The target was a tetrapyrrole biosynthesis glutamyl-tRNA reductase dimerisation domain-containing protein from the Parcubacteria group.

Target sequence: MTQNSDLLKKNILVELGLQDLAHERQLELLNKMSDLIQKRVLLRVIKSLSVAEKEEFDKLLGKENPQEIYRYLIAKVPNIEEITDEEVINFKEEIIEHVKSLNF

Starting nanobody, numbered sequentially rather than by an antibody scheme: QVQLVESGGGLVQAGGSLRLSCAASGRTDGIYQMGWFRRAPGKEREFVATISWILGFTFYTDSVKGRFTISRDHAKNTVSLQMNSLRPEDTAVYYCAAGGGMYISIYPEDYDYWGQGTRVTVSA

Every structure described here, and every gain, loss or lack of change, was estimated by computation rather than measured.

## Variant 1: F57Y

F57, in the binder's CDR2, lay against target residues L30, M33 and I37. The predicted effect of F57Y was negative, and the starting design remained the template, the sequence on which the next variant was built. No reliable pose emerged, but a hydroxyl group would plausibly be costly to bury among these nonpolar side chains.

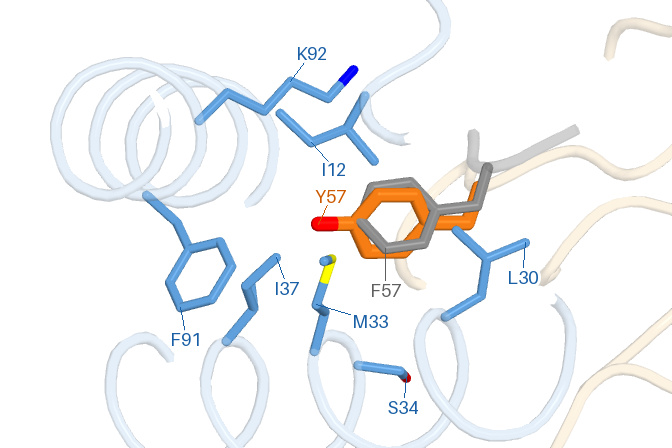
F57Y near target L30, M33 and I37, with the old side chain gray, the new one orange and target residues blue. Only one of the repeated predictions is pictured each time, with dashes for its possible hydrogen bonds; the text follows the consensus of the predictions, so the two can differ.

## Variant 2: I104S

In CDR3, I104 touched target L30 and N31, and its backbone hydrogen-bonded to N31. With I104S the modelled interaction became far weaker, and the substitution was discarded. The binder could no longer be placed with confidence. Serine has the same backbone groups, so the likely cause was the loss of hydrophobic bulk beside L30.

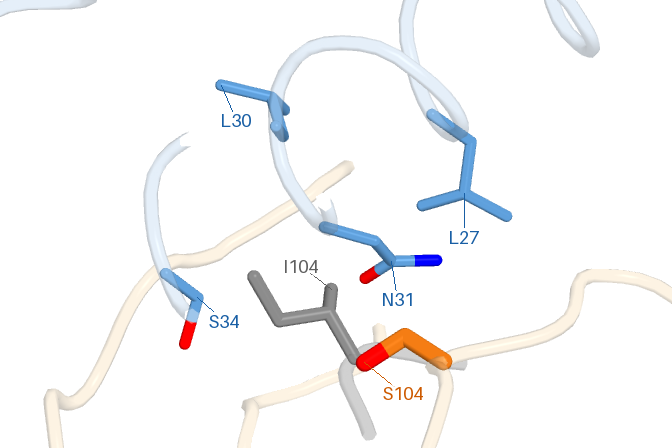
I104S beside target L27, L30, N31 and S34.

## Variant 3: Y32F+G100S

Y32 of CDR1 rested on target Y70, while the backbone of G100 in CDR3 hydrogen-bonded to target Q67. Y32F+G100S was superior by the score and became the template. F32 touched Q67 as well as Y70, and S100 preserved the backbone bond. Removing the hydroxyl may have let the ring settle against the target helix, although this pair alone could not show which substitution mattered.

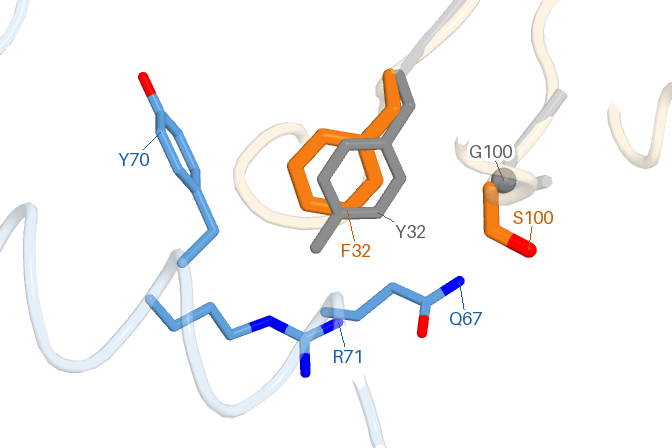
Y32F+G100S with target Q67, Y70 and R71.

## Variant 4: M102R

M102R replaced a CDR3 methionine that contacted target P66. The modelled interface improved, and the substitution was carried forward. R102 still reached P66 and added a salt bridge to target D35, while the binder's neighbouring Y103 gained packing and a hydrogen bond with the same aspartate. Arginine probably suited the site because its long stem could stand in for methionine while its charged tip paired with the carboxylate.

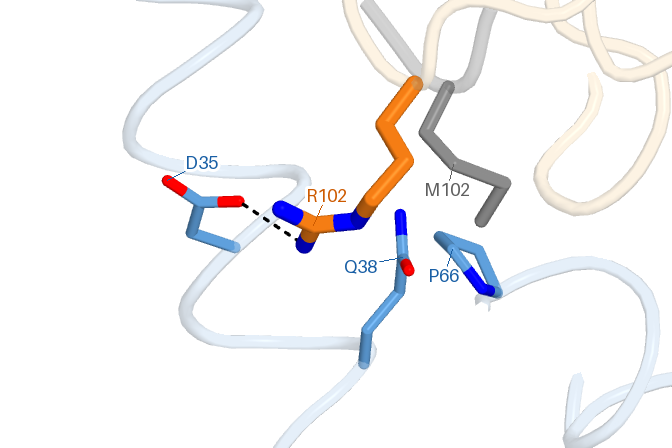
M102R with target D35, Q38 and P66.

## Variant 5: F59Y

The ring of F59 in CDR2 sat on a target helix, against H23, Q26, L27 and L30. F59Y was about equal by the score, so the template kept phenylalanine. Y59 preserved these contacts and added a hydrogen bond to H23. That bond may only have repaid the cost of taking the partners away from water.

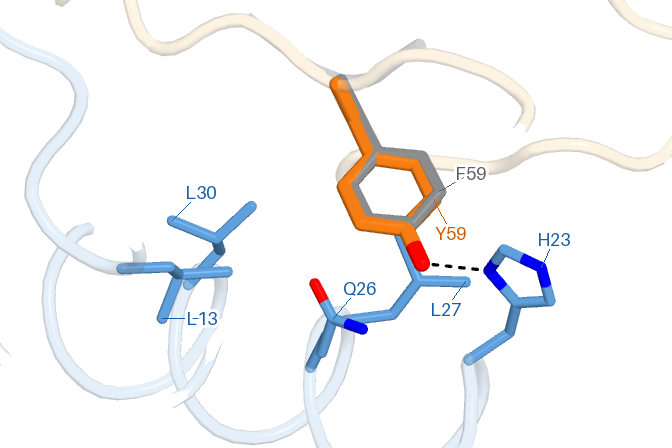
F59Y against target H23, Q26, L27 and L30.

## Variant 6: T58M

T58M lengthened a CDR2 residue that only grazed target L30. The predicted effect was essentially neutral, and the substitution was not retained. M58 reached target N11, and binder F57 picked up contacts with target I12, S34 and K92. The contacts did not explain why this extra packing brought no benefit.

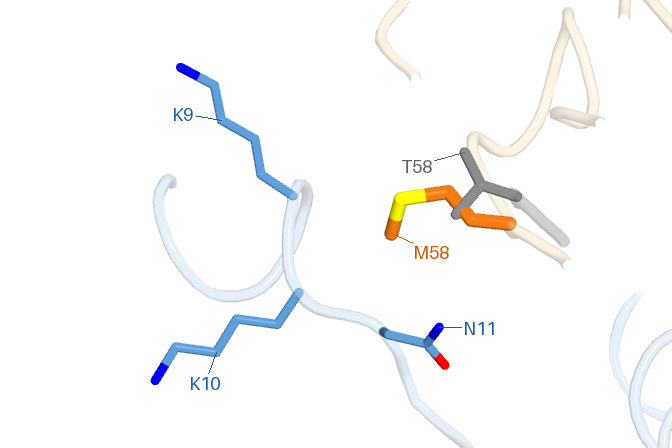
T58M near target K9, K10 and N11.

## Variant 7: F59W

F59W enlarged the binder ring that lay on target H23, Q26, L27 and L30. The modelled interface deteriorated, and F59 stayed. Tryptophan touched the same residues, but binder F57 lost target M33, and binder I104 and I106 both lost target L27. The larger ring seems to have been accommodated at the expense of its neighbours' fit.

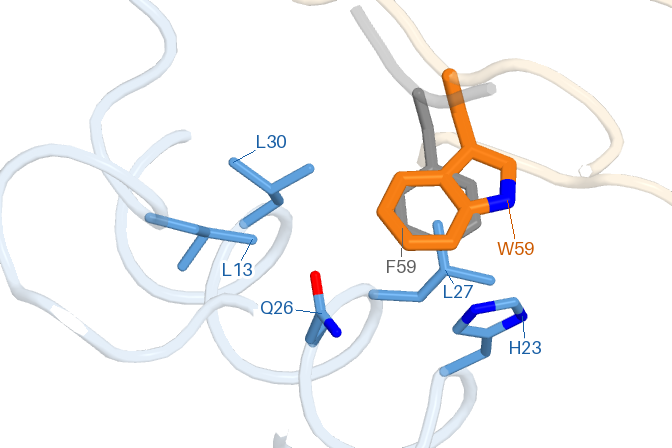
F59W against target H23, Q26, L27 and L30.

## Variant 8: S100F+R102G

In the template's CDR3, S100 made a backbone hydrogen bond to target Q67, and R102 engaged target D35 and P66. By the model, S100F+R102G was less likely to bind, and it was set aside. F100 hardly reached Q67, G102 made no lasting contact, and binder F32 lost target P66, Q67 and Y70, although binder F57 gained target S34. The missing salt bridge, added bulk at 100 and a more flexible loop could each have contributed.

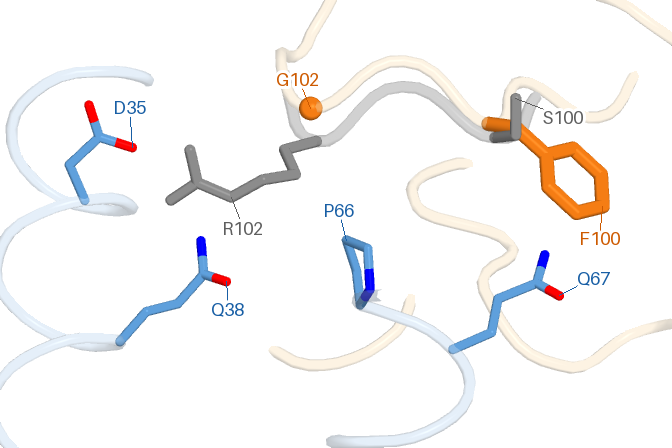
S100F+R102G with target D35, Q38, P66 and Q67.

## Variant 9: D29S+R102K

Both binder residues changed here formed salt bridges: D29 of CDR1 with target R71, and R102, which also touched target P66, with target D35. D29S+R102K proved inferior by the score and was not kept. S29 merely brushed R71, while K102 maintained the bridge to D35 but lost P66. Either the lost charge pair or the poorer packing might have been responsible.

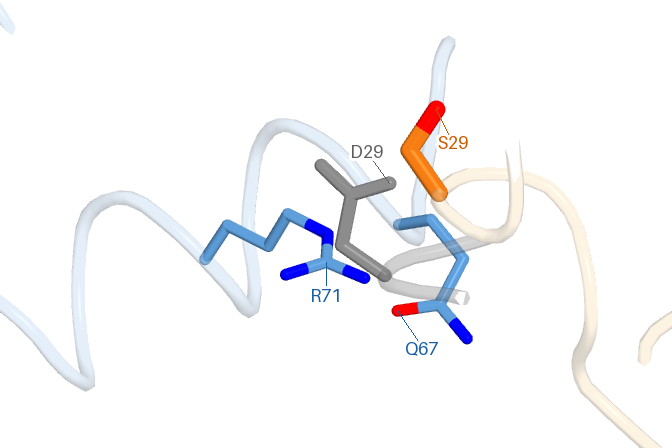
D29S near target Q67 and R71.

## Variant 10: D29E+R102I

D29E+R102I altered the same binder residues, the partners of target R71 and D35. The predicted effect was strongly negative, and the template stood. No dependable pose was available to explain the result. Isoleucine cannot form a salt bridge, and the longer glutamate may have misplaced its charge, but these effects could not be separated.

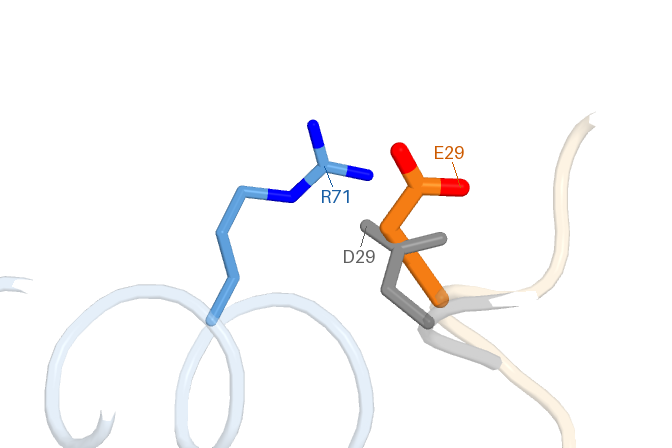
D29E near target R71, with the variant laid onto the earlier design's pose.

## Variant 11: F57Y

F57Y was tried again on the updated template, where binder F57 still contacted target L30, M33 and I37. The modelled interaction grew weaker, and phenylalanine was retained. Y57 kept L30 but exchanged M33 and I37 for target S34 and a hydrogen bond to target N31. Binder I104 also lost L30. The hydroxyl apparently drew the ring out of its nonpolar site toward a polar partner, in keeping with variant 1.

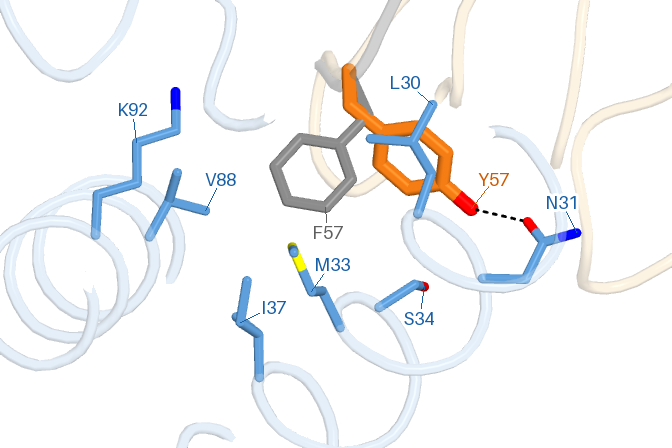
F57Y among target L30, N31, M33, S34 and I37.

## Variant 12: F32Y

F32Y restored the original CDR1 residue where phenylalanine now lay against target P66, Q67 and Y70. The reversion was inferior by the score and was dropped. Y32 had no persistent target contact, binder S100 lost its bond to Q67, and binder Y103 disengaged from target D35. This variant isolated the preference for phenylalanine at 32, and suggested that its fit also helped to position CDR3.

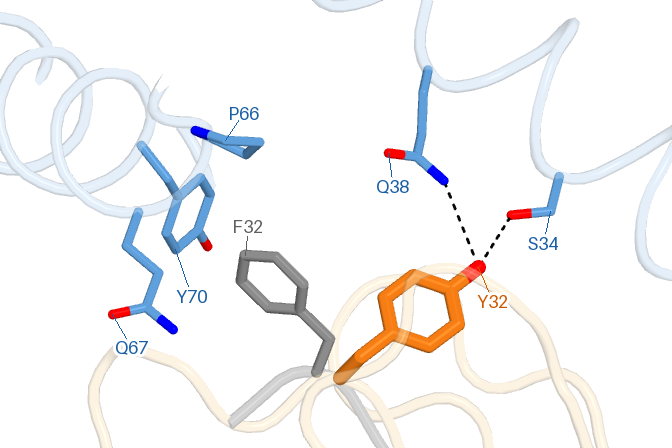
F32Y near target P66, Q67 and Y70.

## Variant 13: I104L

Binder I104 touched target L27 and L30 in this template and bonded to target N31 through its backbone. I104L left the modelled interaction about as strong as before, and isoleucine stayed. L104 kept L30 and the backbone bond, though not L27. Compared with the serine variant, this suggested that hydrophobic bulk mattered more than the exact branching.

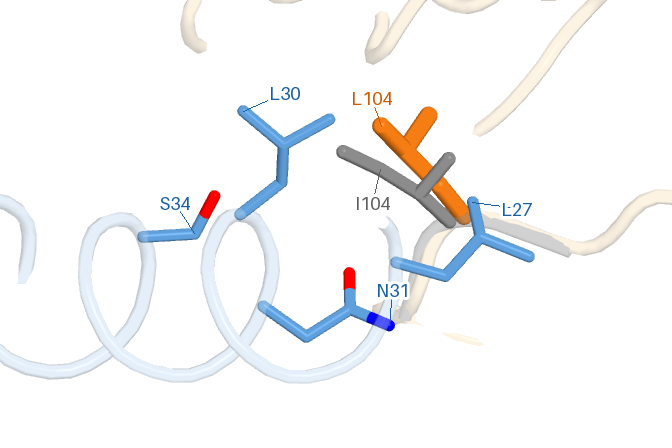
I104L beside target L27, L30 and N31.

## Variant 14: D29G

D29G removed the CDR1 side chain that paired with target R71. The model rated this variant less likely to bind, so D29 was kept. G29 made only glancing contact with target Y70 and R71, and the binder shifted on the target. The salt bridge probably helped fix its orientation, although the flexibility of glycine may also have played a part.

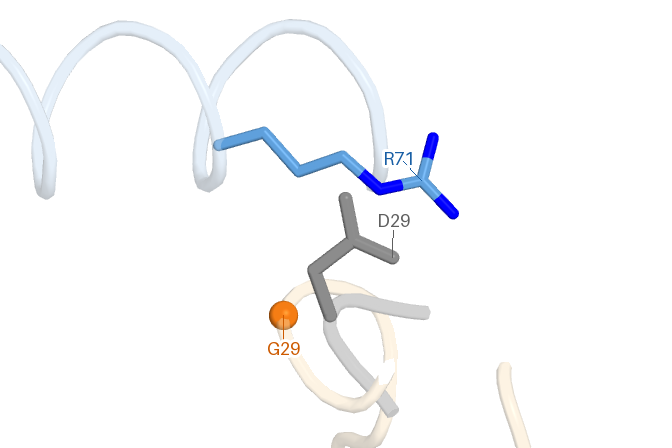
D29G opposite target R71.

## Variant 15: F59N

F59N put a small amide in place of the binder ring covering target H23, Q26, L27 and L30. The modelled interface deteriorated sharply, and the variant was rejected. Its pose was too uncertain to interpret. Asparagine presumably lacked the size and nonpolar surface to cover the leucines as phenylalanine and tyrosine had.

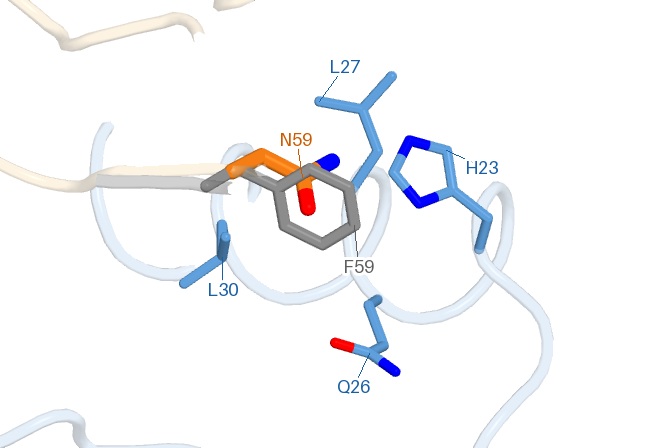
F59N with target H23, Q26, L27 and L30.

## Variant 16: F57M+Y103F

Binder F57 occupied the target patch of L30, M33 and I37, while binder Y103 lay against target N31 and D35 and hydrogen-bonded to the latter. F57M+Y103F was far inferior by the score, and neither substitution was adopted. The binder moved, leaving M57 just skimming target S34 and Q38, and F103 against target Y70. Losing the ring at 57, the hydroxyl at 103 or both probably undermined the earlier pose.

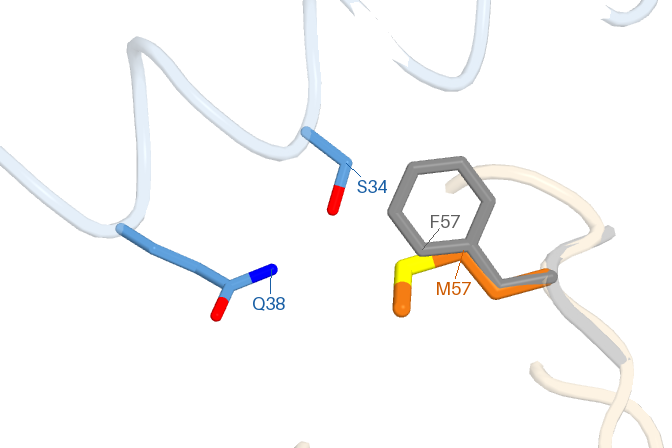
F57M near target S34 and Q38, with the old binder laid onto the new pose.

## Variant 17: L55N

L55N changed a CDR2 leucine that nestled against target S34, I37, Q38 and V88. The predicted effect was positive, and this variant became the template. N55 gave up that packing for a hydrogen bond to S34. Elsewhere, the backbone of binder G30 bonded to target Q67, and framework R72 formed a salt bridge with target D85. Asparagine may have suited this partly polar site and allowed small adjustments that brought the other pairs together.

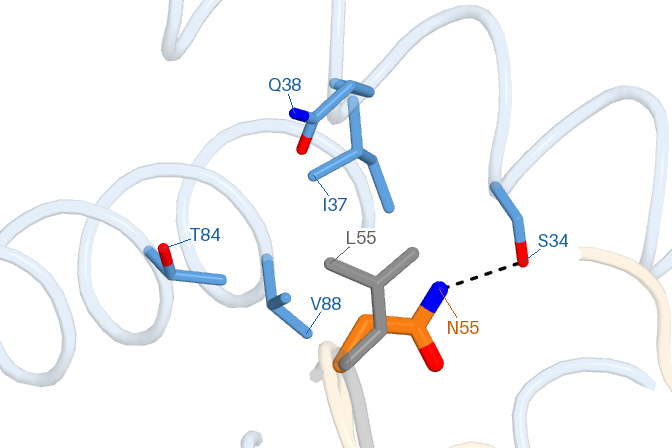
L55N among target S34, I37, Q38 and V88.

## Variant 18: F59Q+S100V

Binder F59 covered target H23, Q26, L27 and L30, and binder S100 held target Q67 through its backbone. With F59Q+S100V the modelled interaction weakened, and the template was unchanged. Q59 hydrogen-bonded to the H23 backbone but lacked the ring's packing. V100 kept its bond to Q67, whereas binder G30 lost its own, and binder Y107 gained one to target E24. The new polar contacts probably did not make up for the ring, though valine may have shared the responsibility.

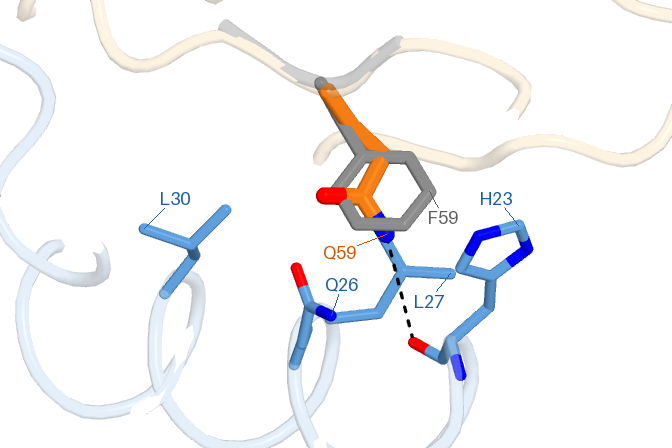
F59Q with target H23, Q26, L27 and L30.

## Variant 19: W53M+I104T

W53 of CDR2 scarcely reached target Y70, whereas binder I104 contacted target L27, L30 and, through its backbone, N31. W53M+I104T had a negative predicted effect and was not carried forward. M53 found no stable partner, and T104 kept L27 and N31 but lost L30. Framework R72 and H74 parted from target D85 and E81, while binder T58, K65 and R102 gained hydrogen bonds to target N11, Q19 and Q38, respectively. A cost from reduced hydrophobic bulk at 104 would fit the earlier variants, but W53M could also have contributed.

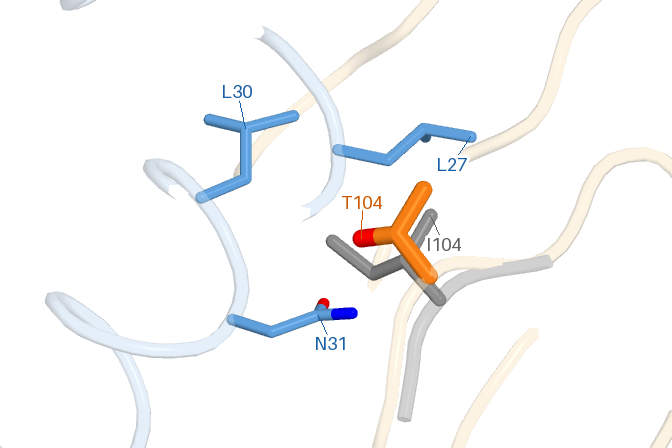
I104T beside target L27, L30 and N31.

## The final design and the target's preferences

The best design was variant 17, which carried Y32F+L55N+G100S+M102R. It was far superior to the starting nanobody by the score, and its interface was predicted with confidence.

Final sequence: QVQLVESGGGLVQAGGSLRLSCAASGRTDGIFQMGWFRRAPGKEREFVATISWINGFTFYTDSVKGRFTISRDHAKNTVSLQMNSLRPEDTAVYYCAAGSGRYISIYPEDYDYWGQGTRVTVSA

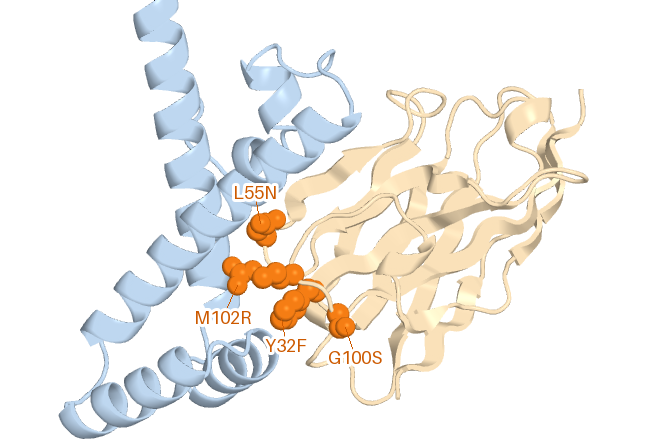
The final complex, with the target pale blue, the binder pale orange and the side chains that differ from the start as orange spheres.

The predictions favored a closely fitted hydrophobic core over target L27, L30, M33 and I37. In the binder, this meant phenylalanine at 57, phenylalanine or tyrosine at 59, and isoleucine or leucine at 104. A second patch, at target P66, Q67 and Y70, preferred phenylalanine to tyrosine at binder position 32.

Around these patches, the predictions favored matched polar partners: binder D29 for target R71, binder R102 for target D35, and binder N55 for target S34. Binder Y103 also bonded to D35, and framework R72 and H74 engaged target D85 and E81, although these contributions, like that of S100, were never isolated.

The changes to avoid, by the model, were a hydroxyl on the ring at 32 or 57, tryptophan or a small polar residue at 59, a small polar residue at 104, and removal of the acidic side chain at 29. Replacing R102 was also unfavorable, though it was tried only alongside other substitutions. Added contacts did not in themselves strengthen the predicted binding, and they tended to help only when the packing of F32, F57, F59 and I104 was left intact.